Scientist: The target is a DinB superfamily protein, and the binder is a 70-residue helical minibinder.

Target: MPEELPHDAGPDGAAPAEAGTADEQLSLGSERAALESFLDAQREGLVRKVAGVIDADARRAPTASALTLLGLLKHATVWERRWFQVVLLGRPSGEPWPDVRGGHEATFAVDEQDTVAHWVAAYREACEASRVAAAGVGLDERCVRTDLLDANLRYVLFHLVEETARHAGHADIIRETIDGSVGF

Starting binder: MSEPEIIALIIELHKTYSRMRHGGSSEDEAVAQIMREIIEYAEEEGVDWTDAEIEDIIDRTKLRFQLLNS

Structure prediction before any mutation:
């Protein structure tokens, strides 16, 4: 019979719990804390690839698709607001949204008036509004707008982790293509 | 027609819309198809929707697709 092996001395090279390291506390924390931590990590990864890029480069679409660094951040900003403020909380949003009629890619569309500085600030603000919106809602609590999608906060958090990570990966490759920057 | 019945229709229209878009149809082609389905449904149910009401059902169907893919 295989025996249990006591491997778990915690993350080696870090004093577990002594400094209260954020990563170790979250790896032992609640499902909610883990979801929020994963989402925040993806949010920061996306911003990191766009921040500090000049506007002209951030508007380039260097692949076969229309994706740009700036369009990715705009899209992520729009859907942070929609998921947490409209779907979850039922706040007014001026529906039907103009981009619904403009097609599925309209939230990625950018022009000369869109800047890195604007969309980095807008995204950070939207993410903070999302944290505030979710703060009083349990993971199993249904979204208010069940007419749009009948889902709970757990679903919203998982969906945003998935979508934000996907777009951070797109940003990784676009940024590498533009200026050779590599890494997360 | 009641809101729950409209939502049930939107769920079914979304299946058509999603199948077409993932299968390579354009947005315009998918909209044209669900518009035909909405009109056919309205005739079968004896519902007299305005153009604005039909547009709203289309918009809500597209929004459901966007939510699930965004």
């Amino acid at each position: 019979m295989p025996e249990e092996l006591p491997h778990d001395a915690g993350p080696d090279g870090a004093a577990p719990a002594e400094a209260g390291t954020a990563d170790e506390q979250l790896s032992l924390g609640s499902e909610r804390a883990a979801l929020e931590s994963f989402l925040d990590a993806q949010r920061e990864g996306l911003v990191r690839k766009v921040a500090g890029v000049i506007d002209a480069d951030a508007r380039r679409a260097p692949t076969a698709s229309a994706l740009t660094l700036l369009g990715l951040l705009k899209h992520a900003t729009v859907w942070e607001r929609r998921w947490f403020q409209v779907v979850l909380l039922g706040r007014p949003s001026g529906e039907p949204w103009p981009d619904v009629r403009g097609g599925h890619e309209a939230t990625f569309a950018v022009d000369e008036q869109d800047t890195v500085a604007h969309w980095v600030a807008a995204y950070r603000e939207a993410c903070e509004a999302s944290r505030v919106a979710a703060a009083g809602v349990g993971l199993d609590e249904r979204c208010v707008r069940t007419d749009l999608l009948d889902a709970n906060l757990r679903y919203v958090l998982f969906h945003l982790v998935e979508e934000t990570a996907r777009h951070a990966g797109h940003a990784d490759i676009i940024r590498e293509t533009i200026d050779g920057s590599v890494g997360f | 027609m009641s809101e729950p019945e409209i939502i049930a229709l939107i769920i079914e229209l979304h299946k058509t819309y999603s199948r077409m878009r993932h299968g390579g149809s354009s947005e315009d082609e998918a909209v044209a198809q669900i518009m035909r389905e909405i009109i056919e449904y309205a005739e079968e149910e004896g519902v007299d929707w305005t153009d604005a009401e039909i547009e709203d059902i289309i918009d809500r169907t597209k929004l459901r697709f966007q939510l699930l893919n965004s």

What is the site like?

Colleague: The target offers nonpolar side chains, including W79, W83, W97, V100, L148 and L149, alongside charged R101, R145 and D147. The binder meets them mainly through helix 3. All the structures and outcomes we discuss are computed predictions about the interface, not measurements.

Scientist: What does D59E do in the binder's helix 3?

Colleague: It is computed to be unfavorable relative to the start. D59 lies against target R101 and forms a salt bridge with it, whereas E59 has no stable contact. The charge is unchanged, so the extra length probably misplaces it. New hydrogen bonds from binder S70 do not compensate.

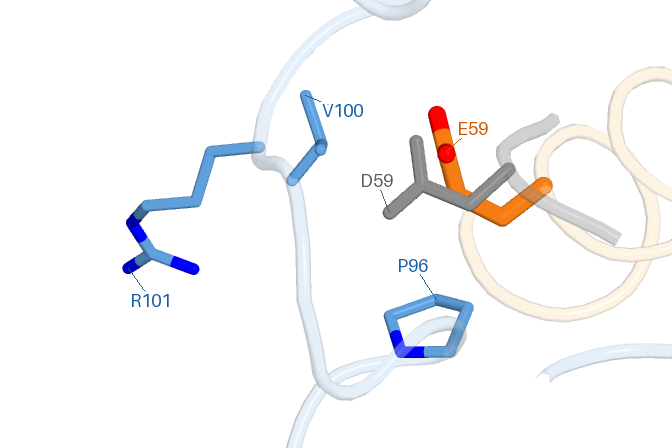
D59E is shown near target V100 and R101, with the old side chain gray, the new one orange and target residues blue. Each close-up shows one of several predicted models, with close polar atoms joined by dashes; the text follows the consensus of the predictions, so the two can differ.

Scientist: And R64T, further along that helix?

Colleague: This variant is far less likely to bind, by the model. R64 only grazes target L148 and L149, yet with threonine the binder has no reliable placement. Such light contacts do not explain so large an effect.

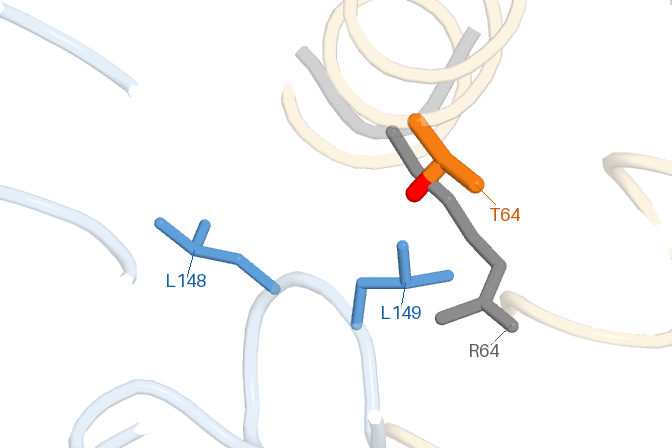
R64T is shown beside target L148 and L149.

Scientist: What about D59Q with L67Y, both in helix 3?

Colleague: The pair is expected to hurt badly, leaving the binding arrangement uncertain. Glutamine removes the charge that pairs with target R101, and tyrosine puts a large, polar-tipped ring where leucine rests on target W79, W83 and L148. Either could be responsible.

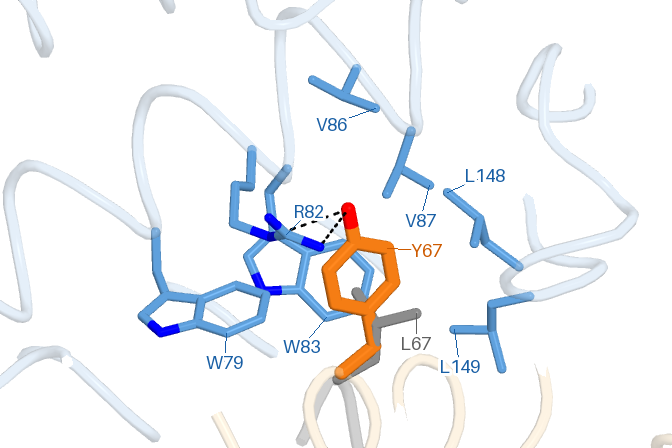
L67Y appears among target W79, W83 and L148.

Scientist: How does R60A in the same helix fare?

Colleague: It is computed to be strongly unfavorable, with no dependable pose. R60 only brushes target D147. Losing a positive charge near that acid may matter, though the contacts alone do not establish it.

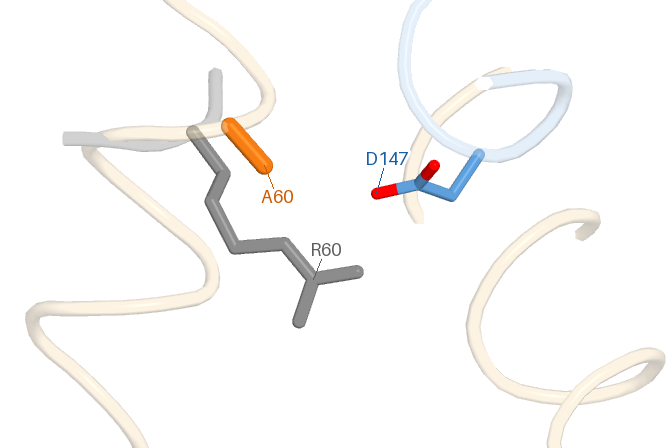
R60A is shown next to target D147.

Scientist: Suppose I7N in helix 1 comes with E55Y in helix 3?

Colleague: Together they are expected to hurt. I7 rests on target D147, which asparagine hardly reaches, and tyrosine loses E55's faint contact with target R101. Binder D59 also loses its salt bridge to R101, a plausible cost that cannot be assigned to either substitution.

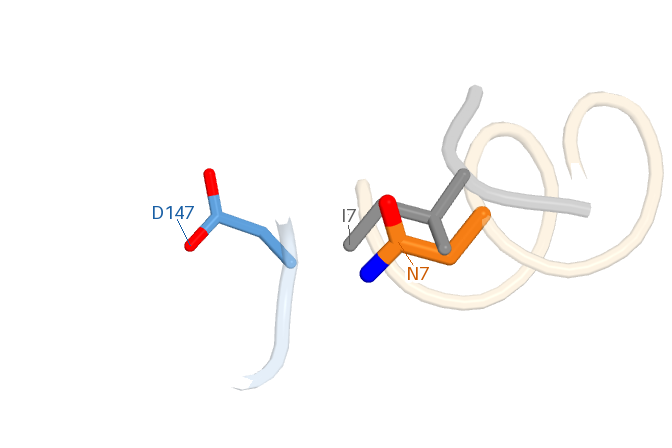
I7N appears beside target D147.

Scientist: And I7L with L68P, near the end of helix 3?

Colleague: Binding becomes much less likely, by the model, and no trustworthy pose emerges. Originally I7 contacts target D147 and L68 contacts target L149. Proline may distort the helix, but its effect is not isolated here.

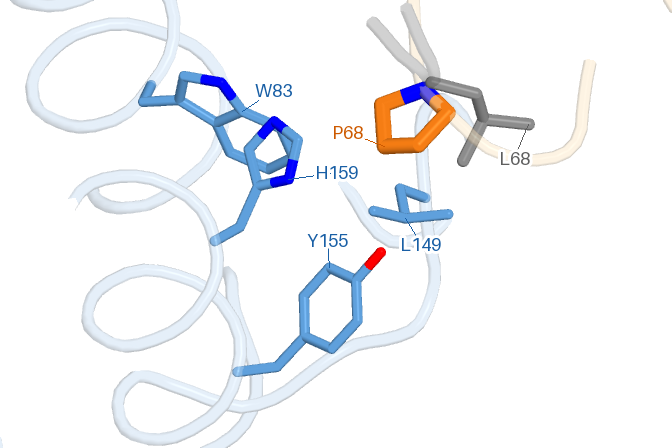
L68P is shown with target W83, L149, Y155 and H159.

Scientist: What happens with L63M in helix 3?

Colleague: It is computed to be favorable, giving a new best design so far. Methionine keeps leucine's contacts with target W97, V100 and L148. Binder R60 gains a salt bridge to target D147 and contact with L148, although binder L67 loses a backbone hydrogen bond. The flexible, unbranched side chain may let the helix settle better.

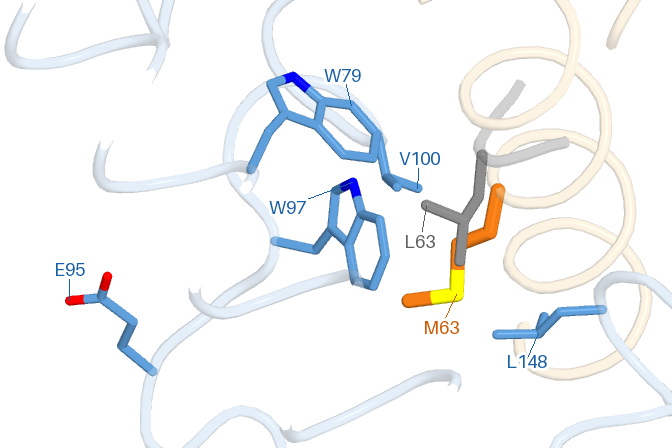
L63M appears among target W97, V100 and L148.

Scientist: With M63 carried forward, what does M63R do?

Colleague: It is expected to hurt. Arginine keeps the same packing partners and adds a salt bridge to target E95, but sits near the positive target R145. Binder R60 also loses its bridge to target D147. Repulsion and that loss probably outweigh the new pairing.

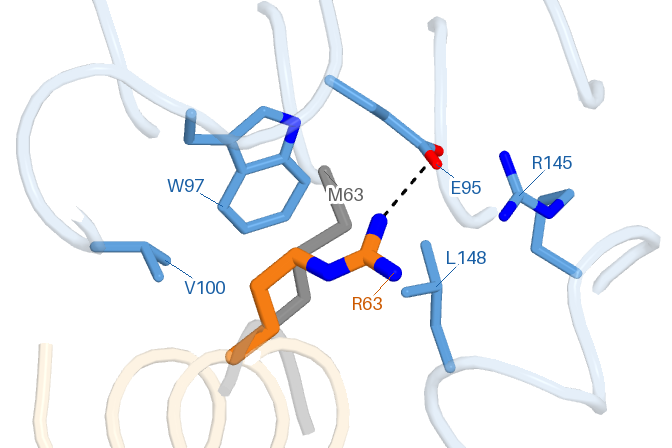
M63R is shown with target E95, W97 and R145.

Scientist: How about E27K in helix 2 with Q66V in helix 3?

Colleague: By the model, this variant is less likely to bind than the best design so far. Binder residue 27 stays peripheral. Valine keeps target W79 and V100 and adds D99, but lacks glutamine's hydrogen bond to W97. That loss or the charge reversal near target R101 could contribute.

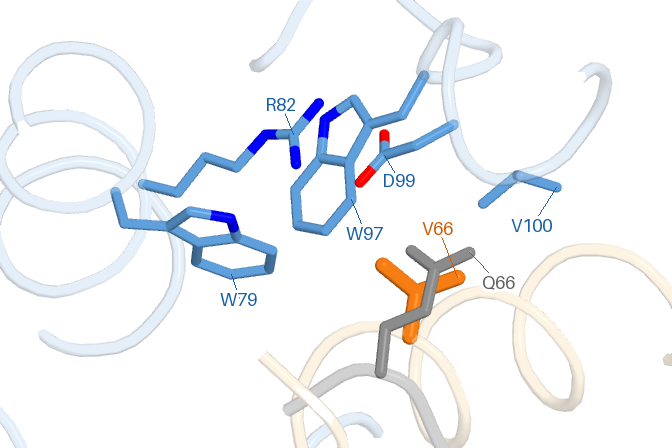
Q66V appears near target W79, W97, D99 and V100.

Scientist: What of L67P together with L68A?

Colleague: They are computed to be highly unfavorable, and the binder cannot be placed with confidence. The two leucines cover target W79, W83, V87, L148 and L149. The substitutions remove nonpolar surface, and proline probably disrupts the helix too.

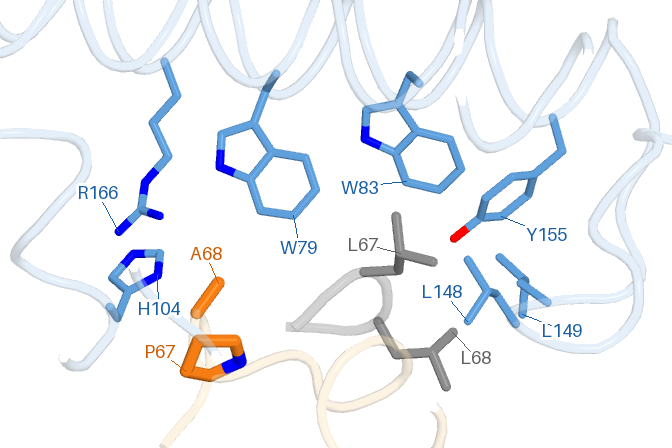
L67P and L68A are laid onto the earlier design's pose, near target W79, W83, L148 and L149.

Scientist: And Q66R with S70V at the binder's tail?

Colleague: These are expected to hurt greatly. Arginine gains a salt bridge to target D99 but gives up glutamine's contacts with W97 and V100. Valine still meets target W79 but loses serine's hydrogen bond to H159 and lies against acidic E163. The new charge pair apparently cannot offset these changes.

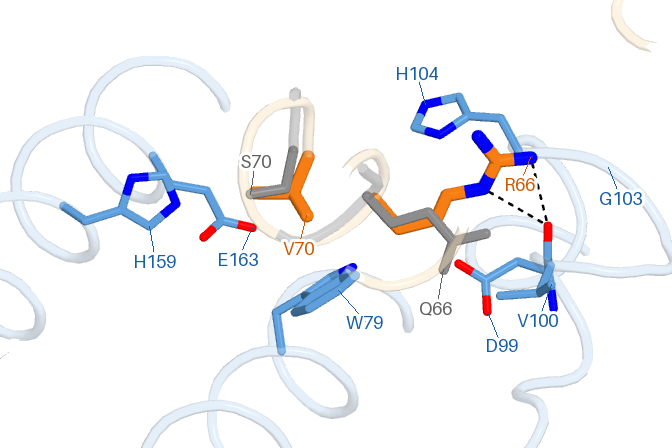
Q66R and S70V are shown with target W79, D99, H159 and E163.

Scientist: What does L67S do alone?

Colleague: It makes binding far less likely, by the model. Leucine reaches target W79, W83, V87 and L148, while serine retains only W79. A small polar residue seems to leave this hydrophobic patch poorly covered.

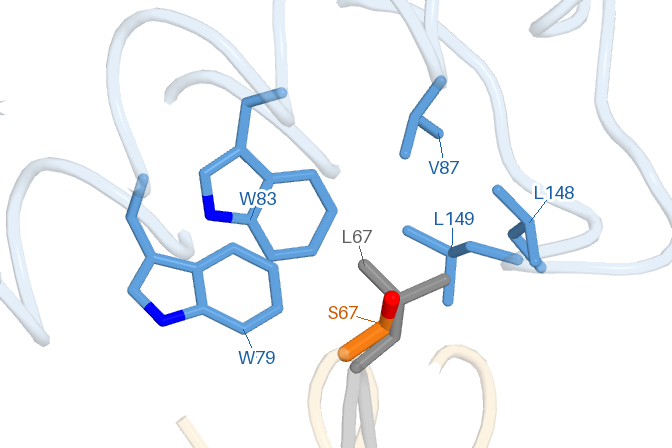
L67S appears among target W79, W83, V87 and L148.

Scientist: And R64Q?

Colleague: That substitution is computed to be unfavorable. In the best design so far, R64 lies against target L148 and hydrogen bonds to its backbone. Glutamine keeps only the bond, and binder R60 loses its bridge to target D147. Arginine's long side chain may help seat the helix on this loop.

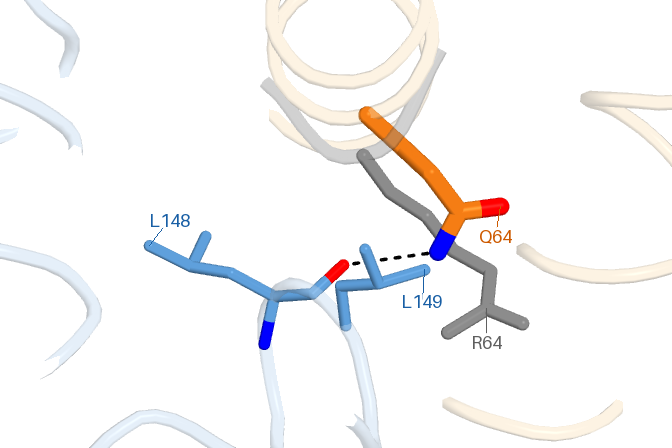
R64Q is shown beside target L148 and L149.

Scientist: What about the helix 3 neighbors K62W and M63I?

Colleague: The pair is computed to be roughly neutral and is not kept. Tryptophan trades lysine's contact with target V100 for R101, while isoleucine holds target W97 and L148 but loses V100. Gains and losses may cancel.

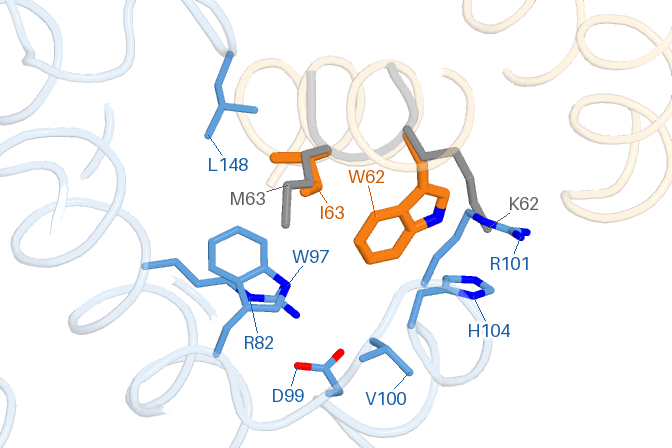
K62W and M63I appear near target W97, V100, R101 and L148.

Scientist: How does E27D with L67F fare?

Colleague: It is expected to hurt. Aspartate loses E27's slight contacts. Phenylalanine keeps leucine's partners and adds target W97, but binder R60, R64 and Q66 each lose an interaction. The larger ring may displace the helix, though the substitutions are not separated.

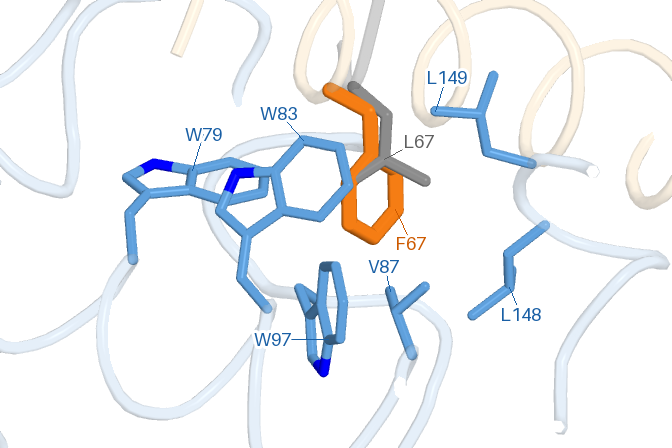
L67F is shown among target W79, W83, V87, W97 and L148.

Scientist: And K62I by itself?

Colleague: It is expected to help, and joins M63 in the best design so far. Lysine contacts target V100, whereas isoleucine reaches both V100 and R101, and binder E27 now meets R101 too. Replacing a positive side chain with a nonpolar one plausibly suits this spot beside an arginine.

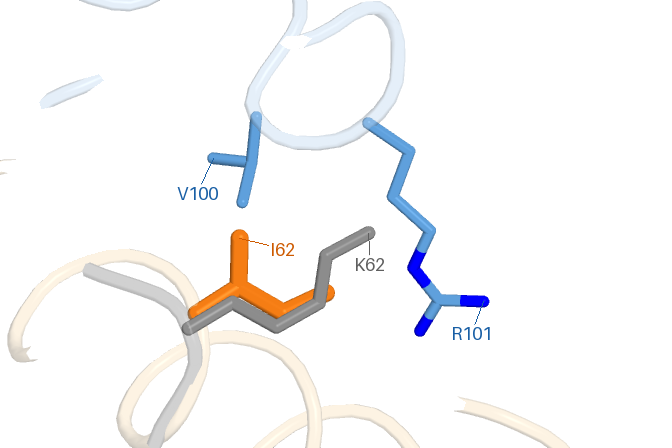
K62I appears beside target V100 and R101.

Scientist: What does R60N do on that background?

Colleague: It is computed to be very unfavorable. Asparagine keeps contact with target L148 and hydrogen bonds to R145 and D147, but the salt bridge to D147 disappears. Together with R60A, this suggests that arginine's charge and reach matter, despite the nearby positive R145.

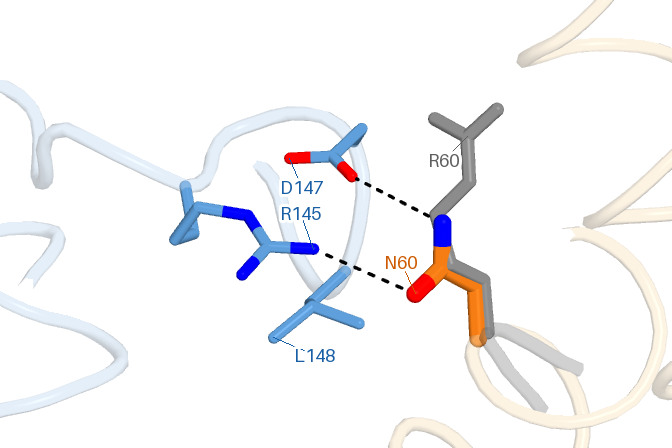
R60N is shown with target R145, D147 and L148.

Scientist: What about Q66L with L67V?

Colleague: This variant is more likely to bind, by the model, and both substitutions are kept. Leucine exchanges glutamine's hydrogen bonds for packing on target D99 and V100, while retaining W79. Valine preserves L67's packing partners, and binder R64 gains a hydrogen bond to the backbone of target D147. The two may fit the hydrophobic surface better together, but neither earns separate credit.

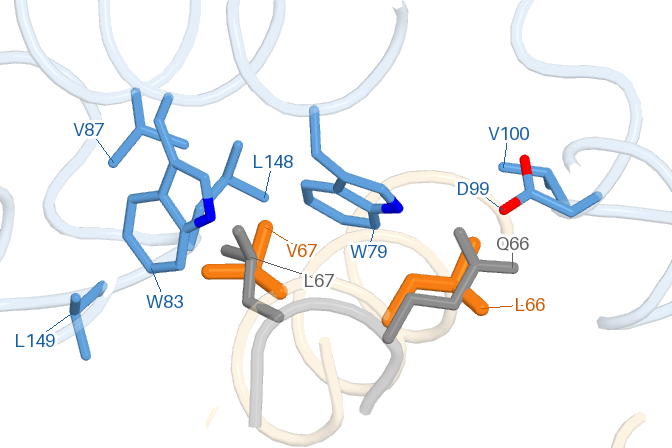
Q66L and L67V appear among target W79, W83, V87, V100 and L148.

Scientist: Which design is best overall?

Colleague: The one carrying K62I, L63M, Q66L and L67V. By the model, it is far more likely to bind than the start, and its interface is predicted with confidence.

Final binder: MSEPEIIALIIELHKTYSRMRHGGSSEDEAVAQIMREIIEYAEEEGVDWTDAEIEDIIDRTIMRFLVLNS

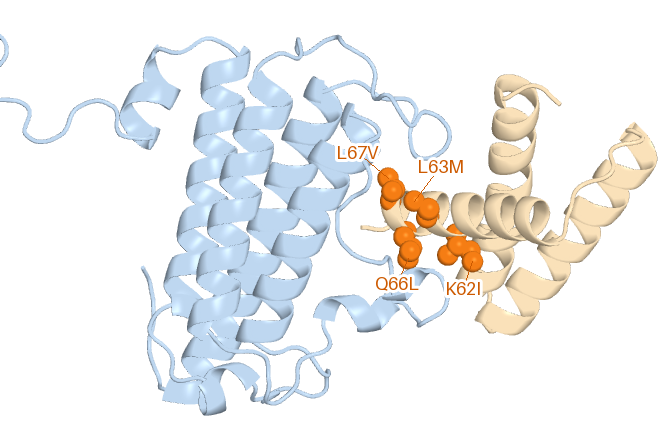
The whole final complex shows the target in pale blue and the binder in pale orange, with side chains that differ from the start as orange spheres.

Scientist: So what does this target want from a binder?

Colleague: The predictions favor a helix with a face of moderately sized nonpolar side chains. Binder I62 meets target V100, M63 meets W97 and L148, L66 meets W79 and V100, and V67 covers W79, W83, V87, W97 and L148.

Around that face, they favor charged residues with suitable reach: binder D59 paired with target R101, binder R60 with target D147, and binder R64 against the loop holding D147 and L148. At the tail, binder S70 hydrogen bonds to target W83 and H159.

On the binder, the predictions argue against shortening either of those arginines, lengthening D59, or placing arginine at 63 or serine at 67. Aromatic rings at 67 and prolines near the helix end also look unfavorable, though that evidence comes only from paired substitutions.